# Reading a Binder Interface on a DUF458 Protein

A tyrosine sits on one of the target's strands, offering a ring to pack against and a hydroxyl for hydrogen bonding. Around it lie small hydrophobic side chains, scattered charges and loops with accessible backbone. The target is a DUF458 domain-containing protein from the Parcubacteria group, and the binder is an 88-residue helical minibinder.

Target sequence: MSHEEKIFQSASTAHPLTLAEVMREIAGYINEKPTHRYEIIIGSDSAGFEERPVAIVTAVTVRRVGNGGRYFYLRGEPKLFRQIRDRIYAEAMSSITLAQEIRSRLRELLGDDIFWQDQIHIDVGEKGLTRNFVDEVVGMIRGFNFMAVIKPGSFGASTVADRHT

Starting binder: MIEIDENDEFYKDSREQLYKLAVERHGLSEEEFEEIFEKSIEEYLKAAREYEKKGNKKKAEFLLSLGVQAAVLIGILAKALKKEEEEQ

Folding the sequences together gives this model.
Amino acid sequence: MSHEEKIFQSASTAHPLTLAEVMREIAGYINEKPTHRYEIIIGSDSAGFEERPVAIVTAVTVRRVGNGGRYFYLRGEPKLFRQIRDRIYAEAMSSITLAQEIRSRLRELLGDDIFWQDQIHIDVGEKGLTRNFVDEVVGMIRGFNFMAVIKPGSFGASTVADRHT
Amino acid sequence: MIEIDENDEFYKDSREQLYKLAVERHGLSEEEFEEIFEKSIEEYLKAAREYEKKGNKKKAEFLLSLGVQAAVLIGILAKALKKEEEEQ
Repeated sequence: MSHEEKIFQSASTAHPLTLAEVMREIAGYINEKPTHRYEIIIGSDSAGFEERPVAIVTAVTVRRVGNGGRYFYLRGEPKLFRQIRDRIYAEAMSSITLAQEIRSRLRELLGDDIFWQDQIHIDVGEKGLTRNFVDEVVGMIRGFNFMAVIKPGSFGASTVADRHT
Repeated sequence: MIEIDENDEFYKDSREQLYKLAVERHGLSEEEFEEIFEKSIEEYLKAAREYEKKGNKKKAEFLLSLGVQAAVLIGILAKALKKEEEEQ
């Protein structure tokens, strides 16, 4: 992920943004009403045809609890994936990588007195994924110290989501 | 029974922003946006009610707020990407 490139988009502005600009927007949004609670979801998805390169989109949703939200996203470079499992893994890693950057940079911008909750969402709705693989992806996200949430309607949502939650 | 509060400020603001993103920026039809939005609402409401029945009201509320809006955002982006690839 390049800090210098304007690869991000915002729902509230039409011009592209660098990561640093996204972080200033999020920090500014929080600092406007610092006594509210804030929640952040990072998630990824891809769309495309078999045997063609596929771009992964990664989105950031920021909620001011009880009062509005902000939405940012980026589109990664197209890659060829041979198996659906490789796509799901890449989507999770894209979310983890961006979530780590956001957590680190937002801490720096806001200091230690402002808190937010963050989560990574995964979509494992394709059939053919084993329970063990889904558990591996969830475990990887949790190993990076993020809460993992399986999208409703995905494989294993009821079985995985009920563990320790 | 937990339900969507369509008068909630976060819900209204999110719907307006996501509609503009889908229709005005990414060229989806109003029908395509409504399909994504309504399907996401249906799926998340069903899941939220299951968590409410199990006594986990906090997770049910999360799904119907931030969870569903994040899913709509991703759905819009995935649809836009698919249409761009089909036009080439």

Every structure and binding verdict here comes from computation, not experiment. Each trial mutates the reference, meaning the best design so far. Mutated residues always belong to the binder, and the partners they contact belong to the target.

## 1. S14→D + L21→H + K59→L

In helix 1, S14 hydrogen-bonds to target Y71, and L21 packs against A11 and Y73. K59, in helix 3, grazes A161 and T165. True or false: this variant is predicted to bind less well than the reference?

True, far less well. No reliable pose emerges, perhaps because charged and polar groups crowd the target's tyrosines.

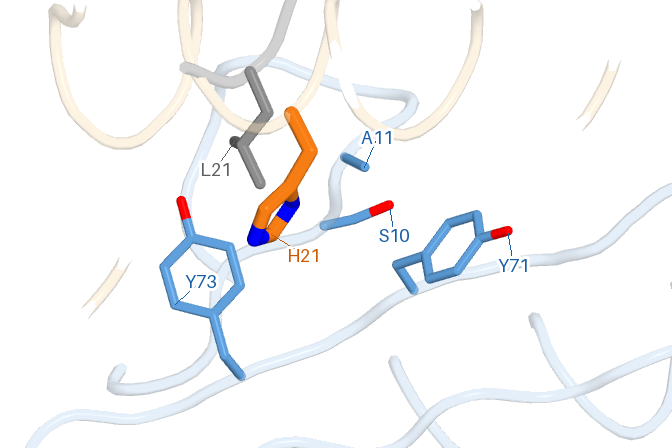
L21→H overlaid on the reference pose near target A11, Y71 and Y73, with the old side chain gray, the new one orange and target residues blue. Here and below, any dashes link polar atoms that lie close in one sampled model; the text counts only contacts that most of the models share.

## 2. Q17→E + R25→I + K54→Y + F62→Y

Q17 bonds to target G69's backbone and rests on Y71, while R25 bonds to the backbone of S10, A11 and T13. F62 touches Q119; K54 has no steady partner. Is this bad news for binding?

Yes, predicted binding suffers badly, and the pose is uncertain. Glutamate and isoleucine side chains normally donate no hydrogen bonds, so helix 1 may lose its hold.

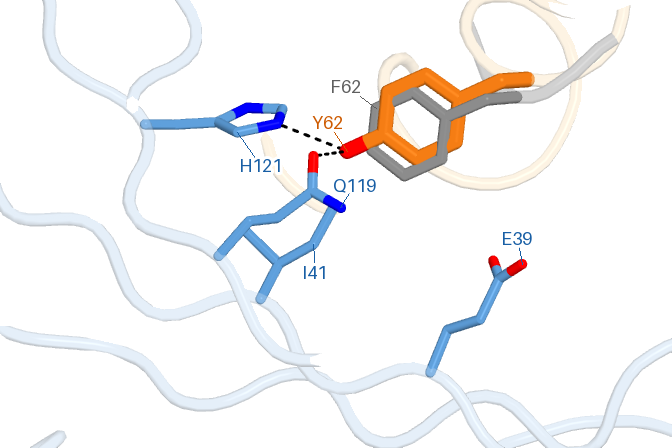
F62→Y beside target E39, I41, Q119 and H121.

## 3. H26→Y + K59→Y + L77→E

H26 packs and hydrogen-bonds with target Y73, K59 skims A161 and T165, and L77 covers V57 and Y73. What is the impact on binding strength?

Predicted strength drops sharply, with no dependable placement. Burying glutamate's charge against a valine and an aromatic ring is a plausible cost.

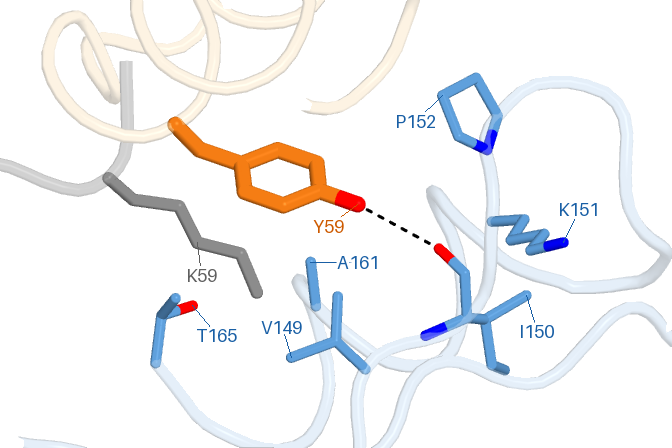
K59→Y near target K151, P152, A161 and T165.

## 4. L18→M + R25→K + G67→S

L18 lies against target Y71, R25 holds the S10–T13 loop, and G67 brushes H121. How should we characterise the outcome?

Modelled binding is severely impaired, and the pose unresolved. These mutations look mild, and the contacts identify no culprit, although lysine offers fewer hydrogen-bond donors than arginine.

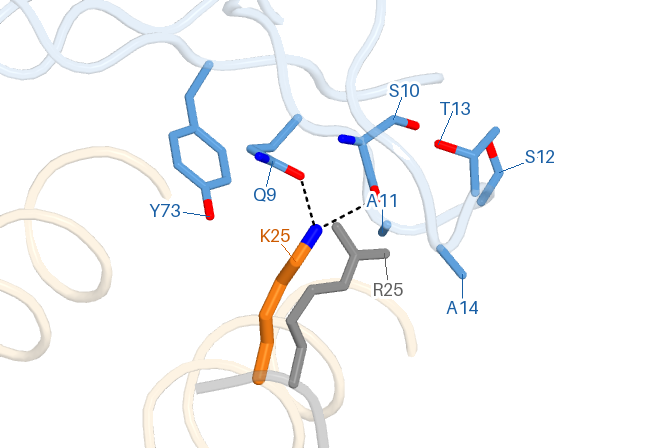
R25→K beside target S10, A11, T13 and A14.

## 5. S14→F + I74→V + L77→F + A78→Q

S14 bonds to target Y71. Along helix 3, I74 covers G43, S44, D45 and A59, L77 meets V57 and Y73, and A78 grazes D45 and A47. Is this variant a weaker or stronger partner?

Much weaker, the prediction suggests, with no settled pose. Shrinking one side chain while enlarging its neighbours may spoil the helix's fit against the strands.

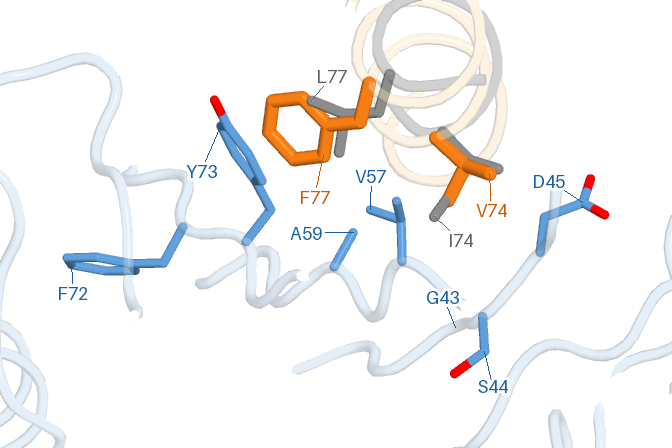
L77→F and I74→V near target G43, D45, V57, A59 and Y73.

## 6. L18→E + Y44→N + S65→D

L18 contacts target Y71, Y44 in helix 2 leans on K151 and P152, and S65 hydrogen-bonds to R63. Weaker or stronger?

Far weaker in the model, which finds no convincing pose. Aspartate could pair with target R63, but lost packing at binder positions 18 and 44 may outweigh any gain.

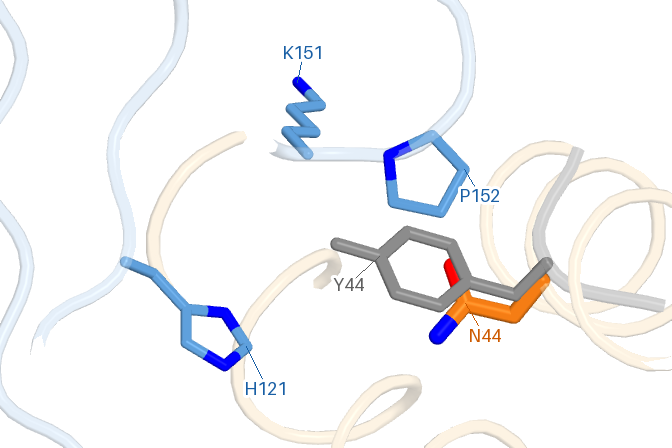
Y44→N overlaid on the reference pose near target H121, K151 and P152.

## 7. F10→N + F62→Y + L73→Q + L77→F

F10 packs against target R63 and G68, F62 against Q119, L73 against A59 and Y71, and L77 against V57 and Y73. True or false: predicted binding falls below the reference?

True, by a wide margin, and the placement is unreliable. Polar amides at binder positions 10 and 73 probably replace hydrophobic packing poorly.

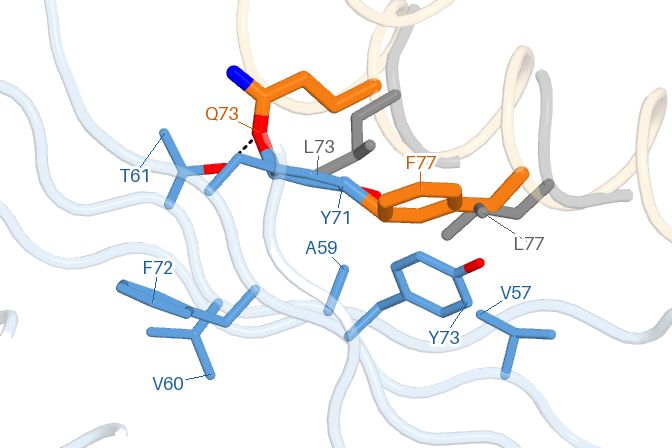
L73→Q and L77→F near target V57, A59, Y71 and Y73.

## 8. A47→V + A70→I + L73→I + E84→K

A47 touches target P152, A70 touches I41, and L73 meets A59 and Y71. E84 forms a salt bridge with R75. Does this spell trouble for binding?

Yes, expected binding suffers greatly, without a trustworthy pose. Branched side chains may crowd close-fitting spots, and lysine would repel target R75.

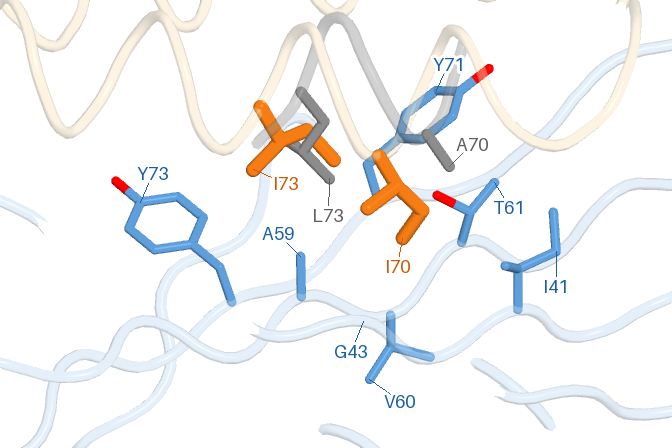
A70→I and L73→I near target I41, A59 and Y71.

## 9. L21→H + E61→Y + S65→V + I74→Y

L21 rests on target A11 and Y73, S65 bonds to R63, and I74 lies over G43–D45 and A59. E61 has no lasting contact. What happens to binding strength?

It decreases steeply in the prediction, leaving the pose in doubt. Tyrosine may be too large at binder position 74, though L21→H also featured in the first trial's loss.

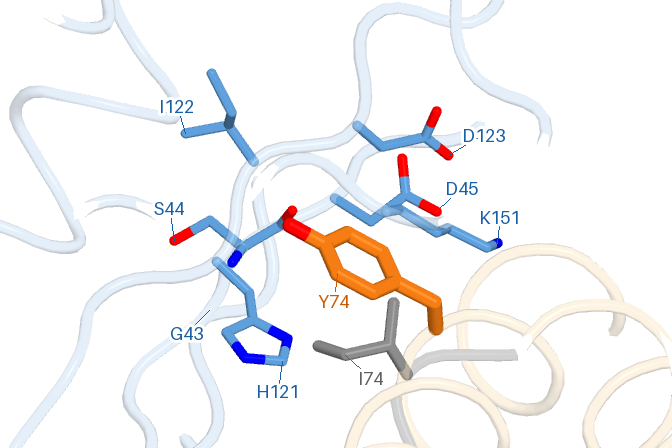
I74→Y overlaid on the reference pose near target G43, S44, D45 and H121.

## 10. R25→I + Y51→F + L73→Y + E84→F

R25 grips the target's S10–T13 loop, and Y51 skims A157, A161 and D162. L73 packs on A59 and Y71, while E84 pairs with R75. How would you describe the result?

Computed binding is heavily impaired, with no clear pose. Removing the loop hydrogen bonds and the salt bridge together probably loosens separate anchors.

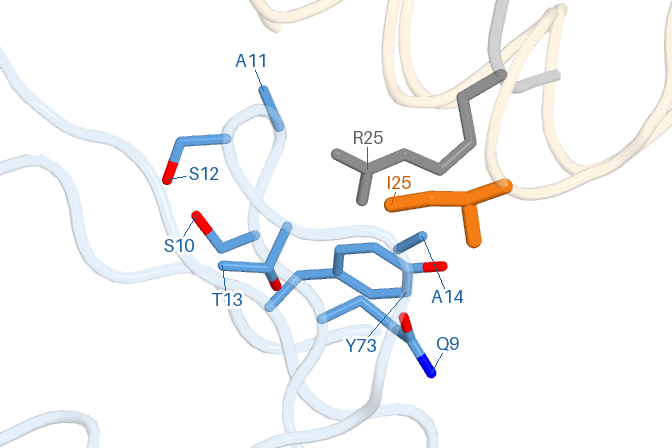
R25→I beside target S10, A11, T13 and Y73.

## 11. F10→W + H26→I + S65→R

F10 lies against target R63 and G68, H26 packs and bonds with Y73, and S65 bonds to R63. Does this make a weaker or stronger partner?

A much stronger one, by prediction, and it becomes the reference. W10 packs on target G66 and N67 and makes a backbone-to-backbone hydrogen bond with N67. I26 only grazes Y73. R65 keeps a backbone hydrogen bond with R63 but brings like charges close.

Elsewhere, binder Q69 gains a bond to target R63, and binder R25 and L66 reach A14 and V149, respectively. Binder Y44 loses target K151, and L81 loses R75. The larger ring may seat helix 1 better against the loop, but no mutation is tested alone.

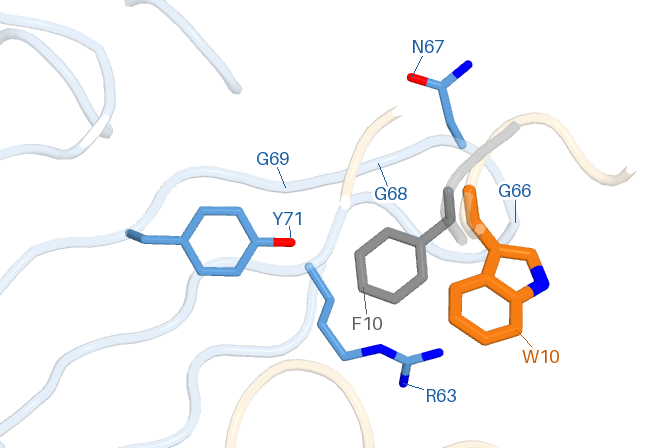
F10→W near target R63, G66, N67 and G68.

## 12. F62→R + A78→K + K82→E

In the new reference, F62 brushes target M147, A78 brushes D45 and A47, and K82 brushes A47. Stronger or weaker?

Neither: predicted binding is about the same, so the reference stays. R62 forms a salt bridge with target E39, K78 packs and pairs with D45, and E82 still grazes A47. Meanwhile binder W10 loses target G66, and S14 loses its bond to Y71. Those losses may offset the charge pairs.

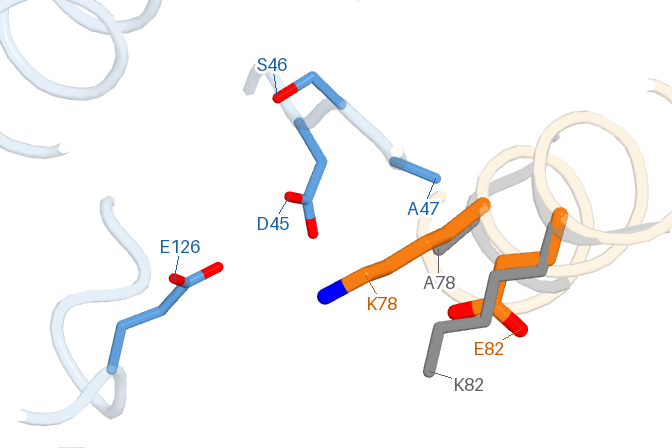
A78→K and K82→E near target D45, S46 and A47.

## 13. W10→F + K58→E + K79→L

W10 holds target G66 and N67, while neither lysine has a steady partner. True or false: this variant is expected to bind less well than the reference?

True, much less well. F10 returns to target R63 and G68 without the N67 backbone bond, and binder Q69 loses R63. E58 and L79 make no stable contact. This points toward tryptophan's value, though replacing the lysines could matter through charge or folding.

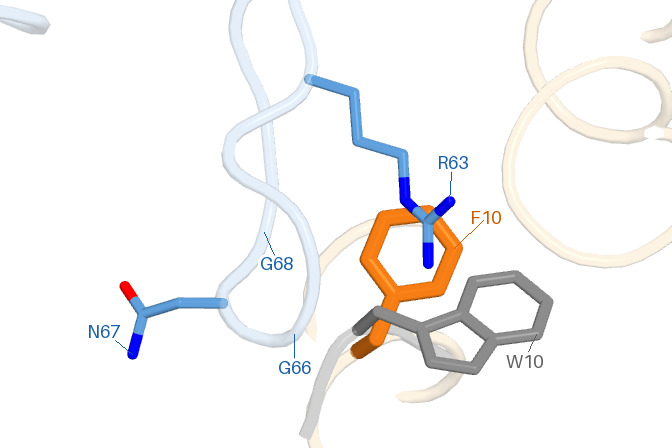
W10→F near target R63, G66, N67 and G68.

## 14. D13→Y + L66→R + E84→S + E85→Q

D13 touches target G68 and bonds to G69's backbone. L66 packs on H121 and V149, E84 pairs with R75, and E85 meets G48. Is this bad news?

Yes, modelled binding suffers severely, and no credible pose remains. Arginine may be awkward to bury at binder position 66, and serine cannot preserve the salt bridge.

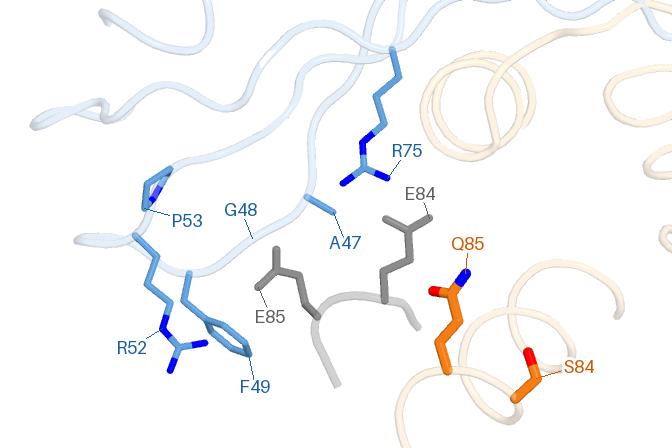
E85→Q and E84→S overlaid on the reference pose near target G48, F49 and R75.

## 15. R25→K + A47→L + R65→S + L81→I

R25 binds the target's S10–T13 loop and touches A14. A47 meets P152, R65 sits by R63, and L81 packs on S46 and V57. How does binding strength respond?

Predicted strength decreases greatly. K25 bonds to target S10 and T13 but loses A11 and A14. L47 keeps P152, S65 bonds to E39 and R63, and I81 trades S46 for A47. Binder Q69 also loses a bond to target G68's backbone. The looser loop grip may contribute, but such modest shifts hardly explain so large a fall.

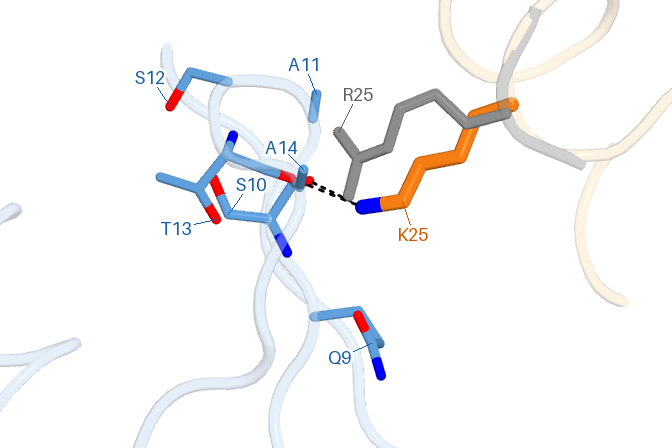
R25→K beside target S10, A11, T13 and A14.

## 16. F62→R + R65→S + I74→L + A78→K

F62 grazes target M147, R65 adjoins R63, I74 packs on S44 and D45, and A78 skims D45 and A47. How should we characterise this outcome?

Predicted binding improves, and this becomes the reference. R62 pairs with target E39 and hydrogen-bonds to Q117, despite the like charge of nearby R37. S65 bonds to R63, L74 covers G43, S44 and A59, and K78 forms a salt bridge with D45.

F62→R and A78→K brought no net gain in trial 12. The difference may lie in leucine's fit, relief of repulsion at binder position 65, or retention of binder K82.

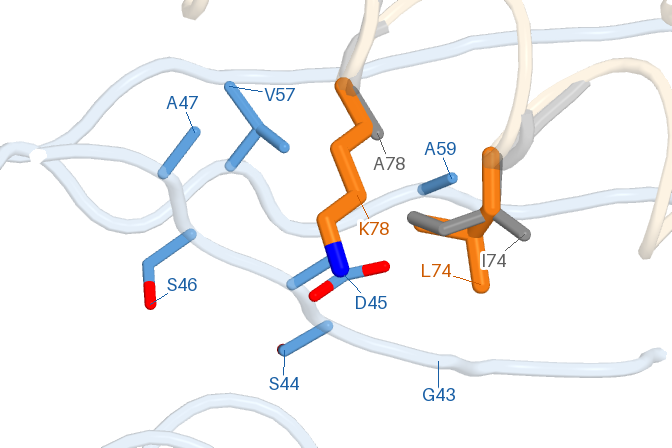
I74→L and A78→K near target G43, S44, D45 and A59.

## 17. E43→L + S65→T + A70→N + E84→N

E43 brushes target K151 and P152, S65 bonds to R63, A70 rests on I41, and E84 pairs with R75. Is this variant a weaker or stronger partner?

Far weaker, the model indicates, with no secure pose. Asparagine probably fits poorly against target I41 and lacks the charge to pair with R75.

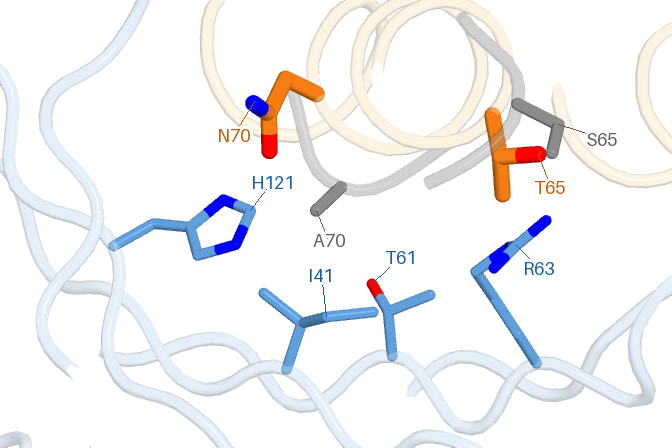
A70→N and S65→T overlaid on the reference pose near target I41, T61 and R63.

## What this target wants

The best design comes from trial 16 and carries F10→W + H26→I + F62→R + I74→L + A78→K relative to the start. It is predicted to bind far better, with a confidently modelled interface.

Final binder: MIEIDENDEWYKDSREQLYKLAVERIGLSEEEFEEIFEKSIEEYLKAAREYEKKGNKKKAERLLSLGVQAAVLLGILKKALKKEEEEQ

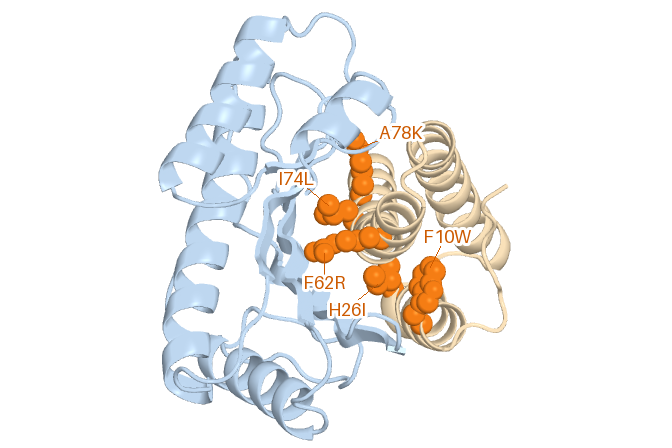
The final complex, with the target pale blue, the binder pale orange and side chains that differ from the start as orange spheres.

Because mutations always came in groups, these preferences are inferences. In helix 1, the predictions favor tryptophan at binder position 10 against the target's G66–N67 loop, and hydrogen bonding from D13, Q17 and R25 to target backbone. Binder L18 and L21 supply packing against target Y71 and Y73.

Along helix 3, they favor a hydrophobic face: binder L66 and small A70 against target I41, then L73, L74, L77 and L81 across the strands around A59 and V57. Polar partners border that face, with binder S65 and Q69 bonding to target R63, and binder R62, K78 and E84 pairing with target E39, D45 and R75, respectively.

The predictions argue against charges, polar amides or bulky rings within that hydrophobic face, and against replacing binder R25 or E84. Extra salt bridges appear to be no guarantee of improvement.